# Designing a minibinder against a bacterial N-acetyltransferase

The target was a bacterial N-acetyltransferase: MSPLNLRPTIPEDVPGILKLISEVYAEYDCVLDAEGEEPHLLEPGPYFRSHGGEFWVVEEDGNIRATVAVMLNEDSGELKTLYVHTSLRRQGWGRRLTNLAIDYARAAGKRKMILWSDTRFRDAHRLYRNMGFREMGIRDLKDSNNTVEYGFEMSLV

The starting binder was: SMTPIEQSQLSIKLFLEEIGELLQHIKEHPLDFDIVKDDADNIGHLLENIENNIERIEEEEKRQRQ

Computed backbone of the complex, before any changes:
Amino acid sequence: MSPLNLRPTIPEDVPGILKLISEVYAEYDCVLDAEGEEPHLLEPGPYFRSHGGEFWVVEEDGNIRATVAVMLNEDSGELKTLYVHTSLRRQGWGRRLTNLAIDYARAAGKRKMILWSDTRFRDAHRLYRNMGFREMGIRDLKDSNNTVEYGFEMSLV
Amino acid sequence: SMTPIEQSQLSIKLFLEEIGELLQHIKEHPLDFDIVKDDADNIGHLLENIENNIERIEEEEKRQRQ
Repeated sequence: MSPLNLRPTIPEDVPGILKLISEVYAEYDCVLDAEGEEPHLLEPGPYFRSHGGEFWVVEEDGNIRATVAVMLNEDSGELKTLYVHTSLRRQGWGRRLTNLAIDYARAAGKRKMILWSDTRFRDAHRLYRNMGFREMGIRDLKDSNNTVEYGFEMSLV
Repeated sequence: SMTPIEQSQLSIKLFLEEIGELLQHIKEHPLDFDIVKDDADNIGHLLENIENNIERIEEEEKRQRQ
């Protein structure tokens, strides 16, 4: 049985990250266009670190099984890129990775956590509500997948 | 470019759709206490979100009347 390794991302992870996200998108008849619409995913470590944050992966025997990132704004941390492979679902990884991002933002002195989540990701929304996030708005990305997102926020103090 | 009222109306519509799905899930498993408890709790959260969006509409309508 191969161990699961939660760690900051390295450049070699990028193909596995894109594969995971593409597989999750396909569940919703969506297509990931990293170069056109998500170019930060081509260099995720440097991108999130340049915003004061981090990008983590859960790796198993060379395969990326989950991701989460955080970036820091003036008063808030923003959780981004939370994806969990079907093999890890319903095992608490969504909560664990969300807490990792929250802990990072709290340690950086941020007073609020925010995120934007595709309205189709119902299991993620239930997780966020159960963790104490409250819906705060909605936005249309006007992207190739016709993505509409709920905003969620939670106080860290 | 949705207006603030249109944004809240869309949110209410989508929250109602999810409530409908949770009610159907309860109907399919009415004697499973864990399912009923979890779904009822989430329905409660969704109703609160609907109430908040109704308040946002009312505040925006008041603002538009000046």

All structures and binding outcomes described here were predicted by computation, and none was measured.

## S1D/N42D

Binder S1, in the N-terminal loop, grazed target K142, while N42 in helix 2 rested against target R126. With aspartate at both, the variant came out ahead in the prediction and became the incumbent. D1 formed a salt bridge with target K142, and D42 with R126 and R129, although binder E18 lost its bridges to those arginines. Complementing the positive surface probably helped, but neither change was isolated.

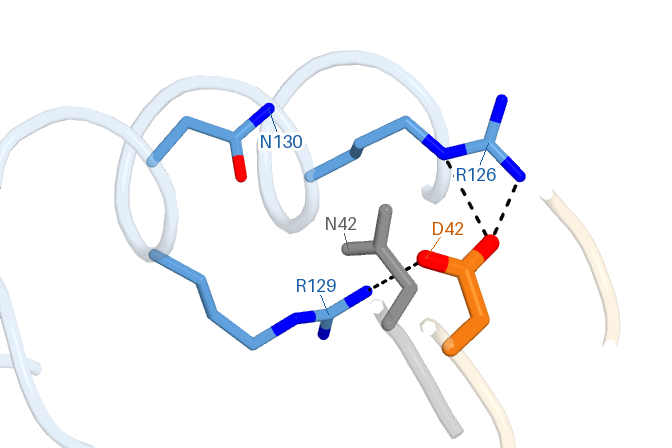
N42D beside target R126, R129 and N130, with the old side chain gray, the new one orange and target residues blue. Throughout, dashed lines are the polar contacts of just the one model drawn; the text follows the consensus of the predictions, so the two can differ.

## L22D/N49E

L22 in helix 1 had no stable partner, and N49 in helix 2 only brushed target E135. The prediction put this variant ahead, and both changes were kept. D22 paired with target R126, while E49 lay against target R134 and E135 and hydrogen-bonded to the latter's backbone. These gains apparently outweighed the nearby negative charge of E135.

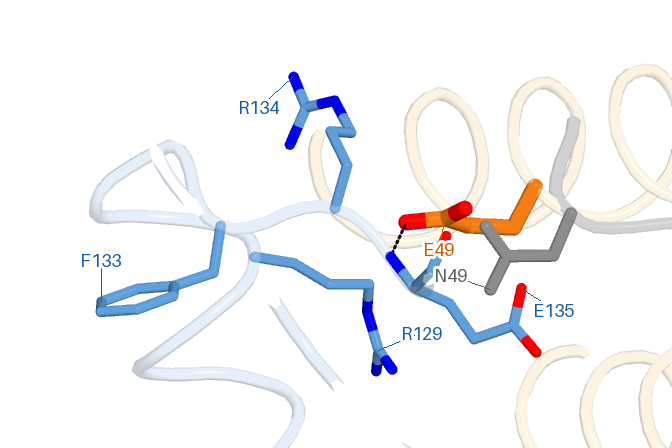
N49E with target R129, F133, R134 and E135.

## D42L/R56K

In helix 2, D42 bridged to target R126 and R129, and R56 engaged target E135 and M136. The variant fell far behind the incumbent. L42 still touched both arginines but could not pair with their charges, and K56 held no lasting contact. Either loss could have contributed.

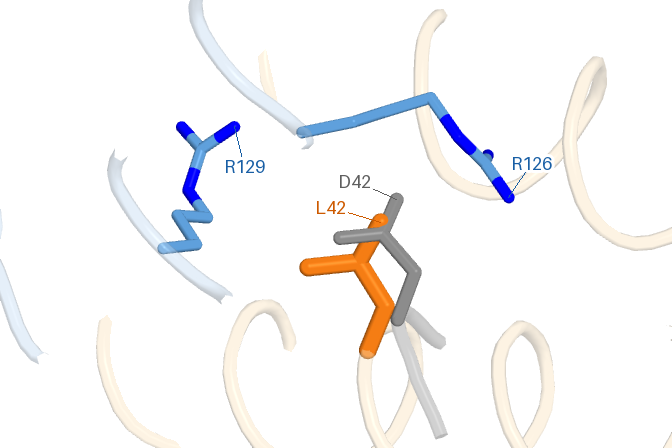
D42L with target R126 and R129.

## M2F/N53D

Loop residue M2 lightly touched target I138, R139 and D140; N53 in helix 2 hydrogen-bonded to target E135. This pair came out far behind, and the binder could not be placed reliably. Repulsion between D53 and target E135 was plausible, but no dependable contacts were available to support it.

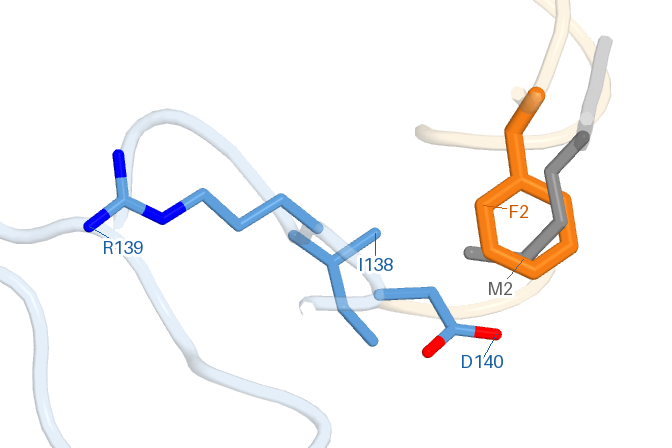
M2F with target I138, R139 and D140.

## S11I/D39N

S11 in helix 1 hydrogen-bonded to target E135, and D39 in helix 2 formed a salt bridge with target R126. Coming out ahead in the prediction, the variant replaced the incumbent. I11 packed against target E135, G137 and I138, while N39 held R126 through a hydrogen bond. Isoleucine may have extended the nonpolar patch beside binder L10 and L14, though N39 could have shared the credit.

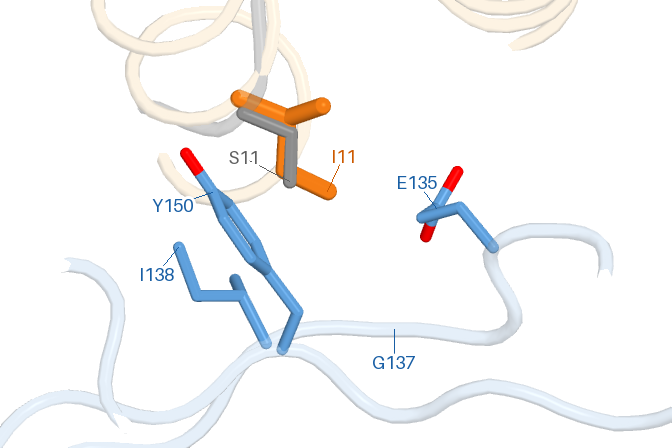
S11I with target E135, G137, I138 and Y150.

## L10A/L14F

In helix 1, L10 rested on target I138, and L14 on target T119 and Y150. Changing both left the variant far behind, without a trustworthy binding arrangement. Alanine may have left a gap, or phenylalanine may have crowded its neighbours.

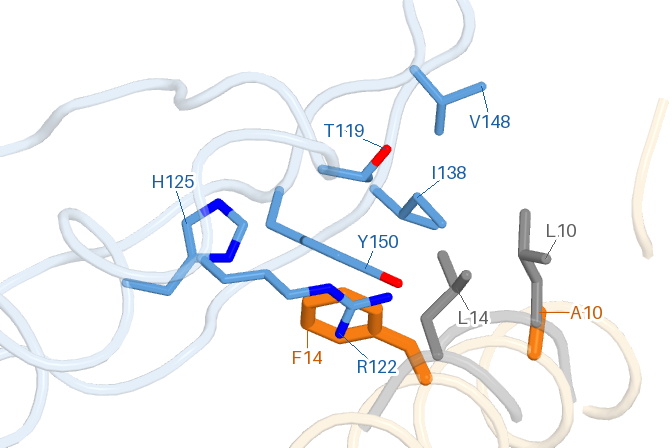
L14F and L10A with target T119, R122, H125, I138, V148 and Y150.

## I11T/D42E

Binder I11 covered target E135, G137 and I138, while D42 leaned on target R126 and bridged to R129. The variant came out behind. T11 touched only E135, whereas E42 kept the aspartate's contacts. Reduced packing was a likely cost, although the binder also lost contacts with target H125 and N130.

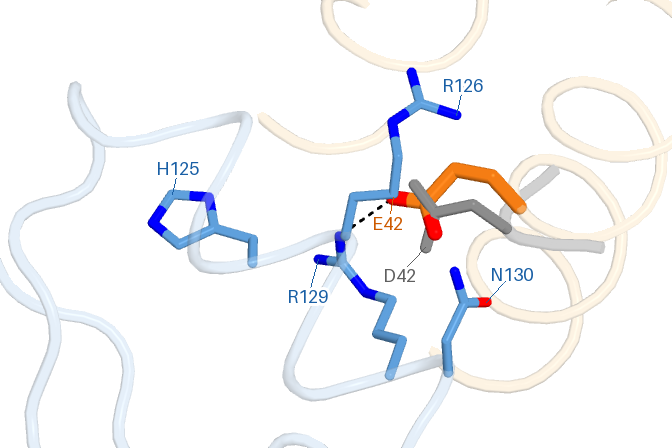
D42E with target H125, R126, R129 and N130.

## E17Q/E18Q

In helix 1, E17 paired with target R122; E18 touched target R122, bridged to R129 and hydrogen-bonded to H125 and Y150. The prediction placed the double amide far behind. Q17 had no steady partner, and Q18 retained only hydrogen bonds to R129 and Y150. Because glutamine is close to glutamate in size, lost charge was the likely cause.

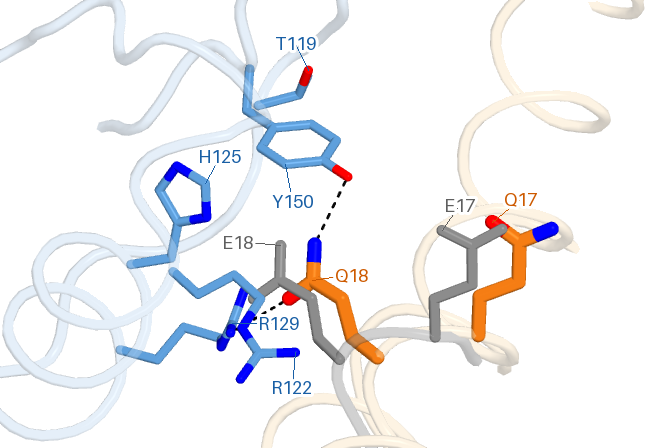
E18Q and E17Q with target T119, R122, H125, R129 and Y150.

## E18S/D42V

Binder E18 and D42 both formed salt bridges with target R129, one from each helix. With serine and valine there, the variant finished far behind. No reliable complex emerged, perhaps because neither replacement could balance the arginine's charge.

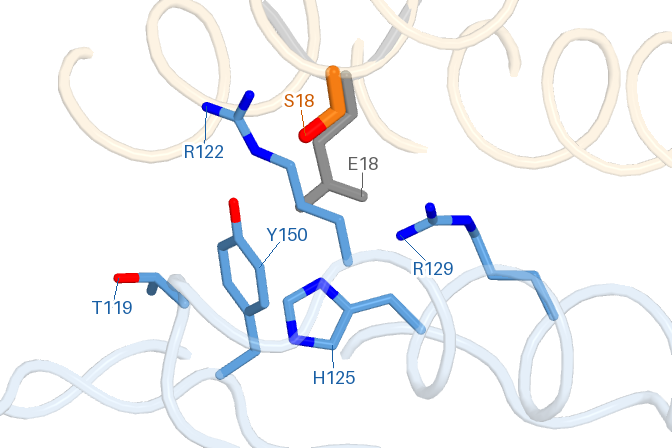
E18S, laid onto the earlier design's pose, with target T119, R122, H125, R129 and Y150.

## E48K/R56L

Along helix 2, E48 paired with target R134, and R56 with target E135. This variant trailed the incumbent in the prediction. Neither new side chain kept a stable contact, suggesting that at least one of these salt bridges to the target's strand was useful.

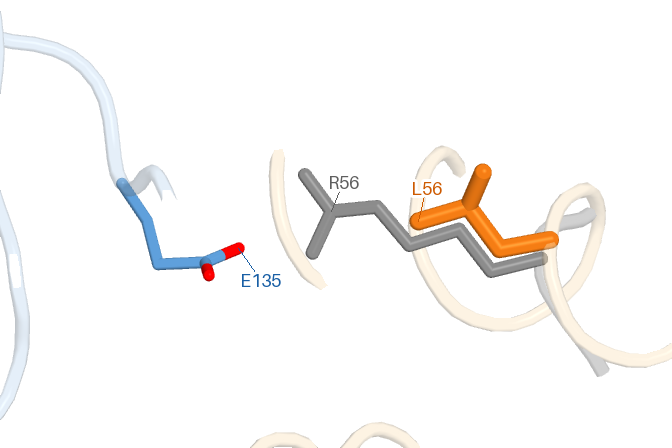
R56L with target E135.

## E21Q/D41P

E21 in helix 1 bridged to target R122, whereas D41 in helix 2 scarcely reached target N130. The variant came out far behind. Q21 hydrogen-bonded to R122, P41 had no steady partner, and the binder shifted, drawing its I11 and F15 off target E135. Proline, which lacks a backbone amide hydrogen, may have distorted the helix and compounded the lost charge.

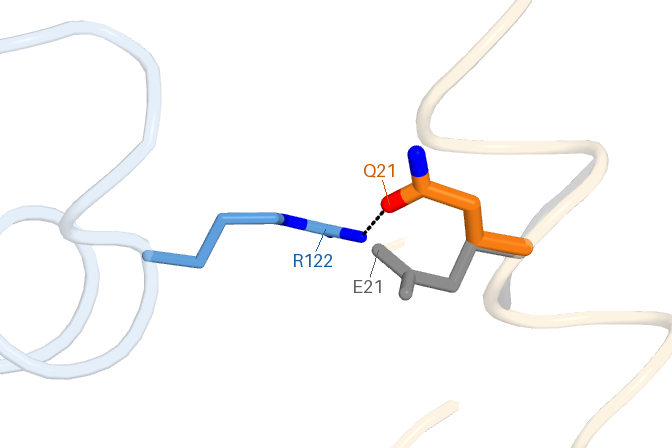
E21Q with target R122, the old binder laid onto the new pose.

## E18Q/E49Q

Binder E18 contacted target R122, H125, R129 and Y150, while E49 sat against target R134 and E135. Neutralizing both put the variant far behind. Q18 touched R122 and hydrogen-bonded to R129 but lost H125 and Y150; Q49 kept the backbone bond to E135 but lost R134. Any relief of repulsion near E135 seemed too small to compensate.

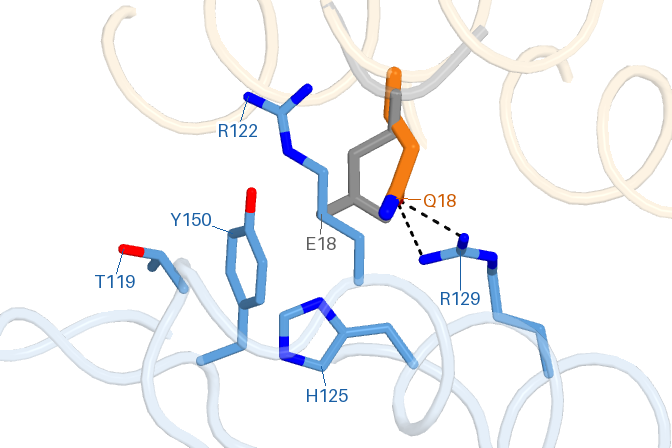
E18Q with target T119, R122, H125, R129 and Y150.

## E21I/E49F

Binder E21 paired with target R122, and E49 hydrogen-bonded to the backbone of target E135. The hydrophobic replacements came out behind. I21 lay against R122, and F49 against target R129, R134 and E135. Such packing was apparently a poor substitute for polar bonds on this charged surface.

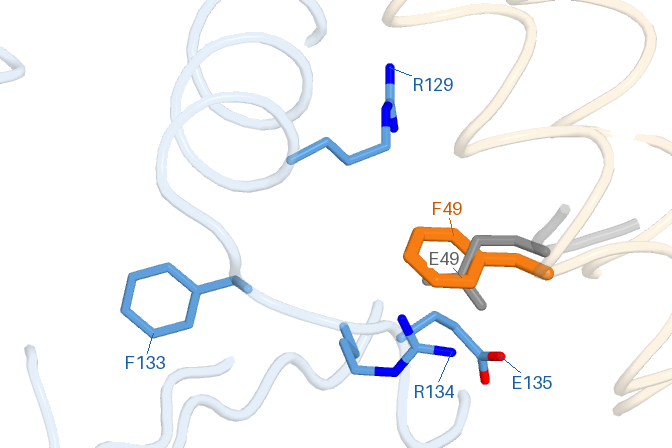
E49F with target R129, F133, R134 and E135.

## D42Q/R56K

Binder D42 and R56 formed salt bridges with target R129 and E135, respectively. In the prediction, this variant landed behind. Q42 hydrogen-bonded to target R129, N130 and the R126 backbone, while K56 merely grazed E135. The setback was smaller than with D42L/R56K, hinting that position 42 tolerated a polar residue better, although the incumbents differed.

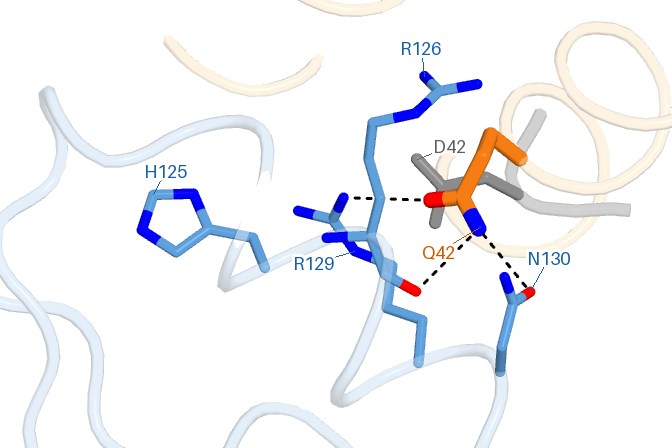
D42Q with target H125, R126, R129 and N130.

## D22E/L46K

D22 in helix 1 bridged to target R126, and L46 in helix 2 rested on target R129. The incumbent stayed ahead of this variant. E22 lost its partner and K46 only skimmed target R122, while the binder moved and its D1 separated from target K142. Placing lysine among arginines may have driven the shift, though the longer acid could also have fitted poorly.

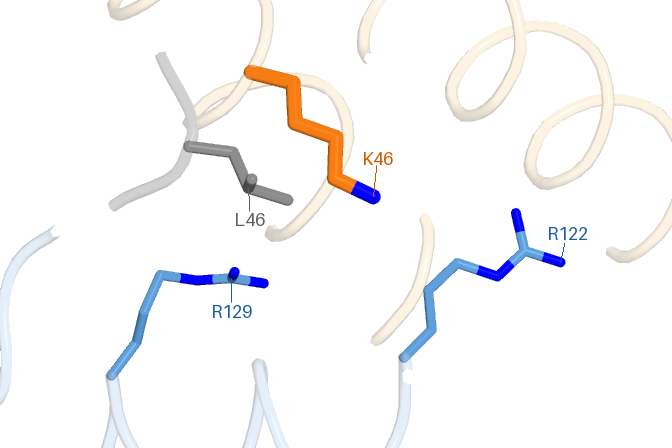
L46K with target R122 and R129.

## I11S/D42N

These changes restored the starting residues at binder I11, which touched target E135, G137 and I138, and D42, which bridged to target R129. The reversion came out behind. S11 regained its hydrogen bond to E135, and N42 only packed against target R126. The result was consistent with a benefit from bulk at 11, charge at 42, or both.

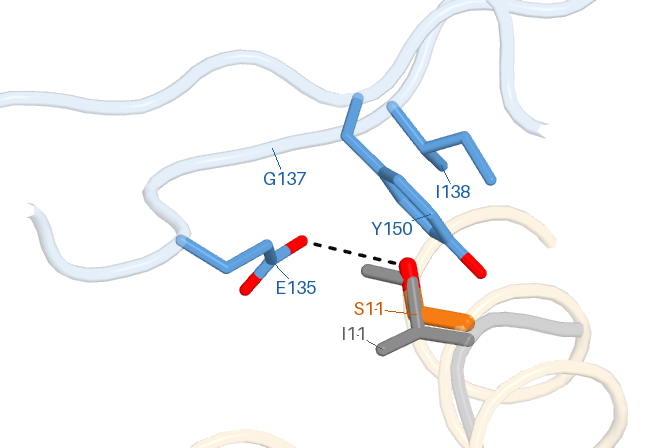
I11S with target E135, G137, I138 and Y150.

## E18A/N39D

Binder E18 reached target R122, H125, R129 and Y150, and N39 hydrogen-bonded to target R126. The prediction left this variant behind. A18 made no stable contact, while binder D39 and D42 both bridged to R126. Those bridges might explain why the setback was milder than in the other variants lacking E18.

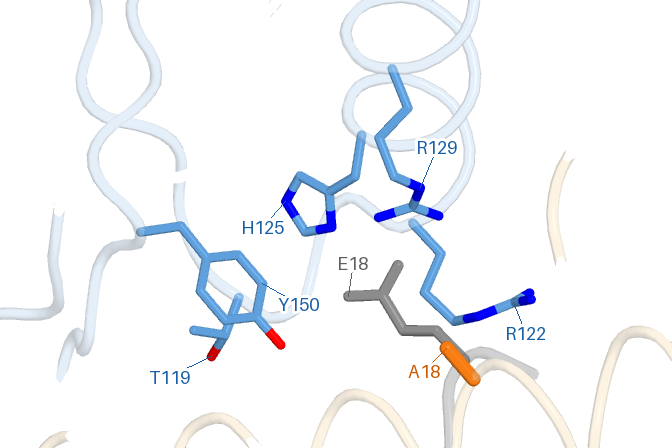
E18A with target T119, R122, H125, R129 and Y150.

## E21D/D42E

Binder E21 and D42, paired with target R122 and R129 respectively, changed in length but not charge. The variant came out behind. Both salt bridges survived, so the changed residues' own contacts did not explain the result. As with I11T/D42E, contacts with target H125 and N130 were lost elsewhere, suggesting that the longer E42 disturbed its surroundings.

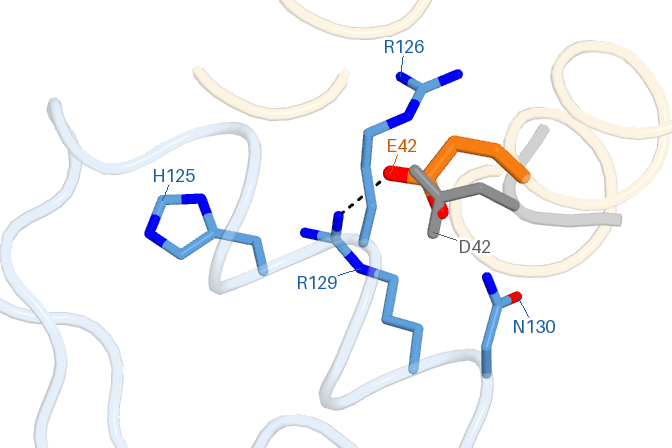
D42E with target H125, R126, R129 and N130.

## S1D/S11I/L22D/D39N/N42D/N49E

The best design was the incumbent established by S11I/D39N, which also carried S1D/N42D and L22D/N49E. It came out far ahead of the starting binder in the prediction, with a confidently modelled interface.

Its sequence was: DMTPIEQSQLIIKLFLEEIGEDLQHIKEHPLDFDIVKDNADDIGHLLEEIENNIERIEEEEKRQRQ

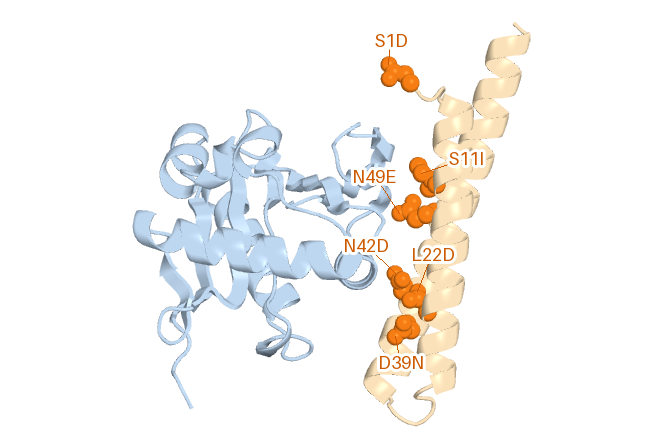
The final complex, with the target pale blue, the binder pale orange and side chains that differ from the start as orange spheres.

## What the predictions favored

The predictions favored a binder that presented acids to target R122, R126 and R129: glutamate at 17, 18 and 21, and aspartate at 22 and 42. Every variant replacing E18 or D42 fell behind, even with glutamate at 42. Since changes always came in pairs, preferences at single positions remained inferences.

Beside these acids, hydrophobic binder residues L10, I11, L14 and F15 covered the patch around target T119, I138 and Y150. The strand bearing target R134 and E135 was best met by charged or polar residues, namely binder E48, E49, N53 and R56. Elsewhere, binder D1 paired with target K142, and neutral N39 sufficed beside target R126.

The predictions argued against neutralizing the interface acids retained in this design, trading them for hydrophobic residues, or resizing the side chains of the nonpolar patch. Variants that replaced R56 or introduced proline at 41, lysine at 46 or aspartate at 53 were also disfavored.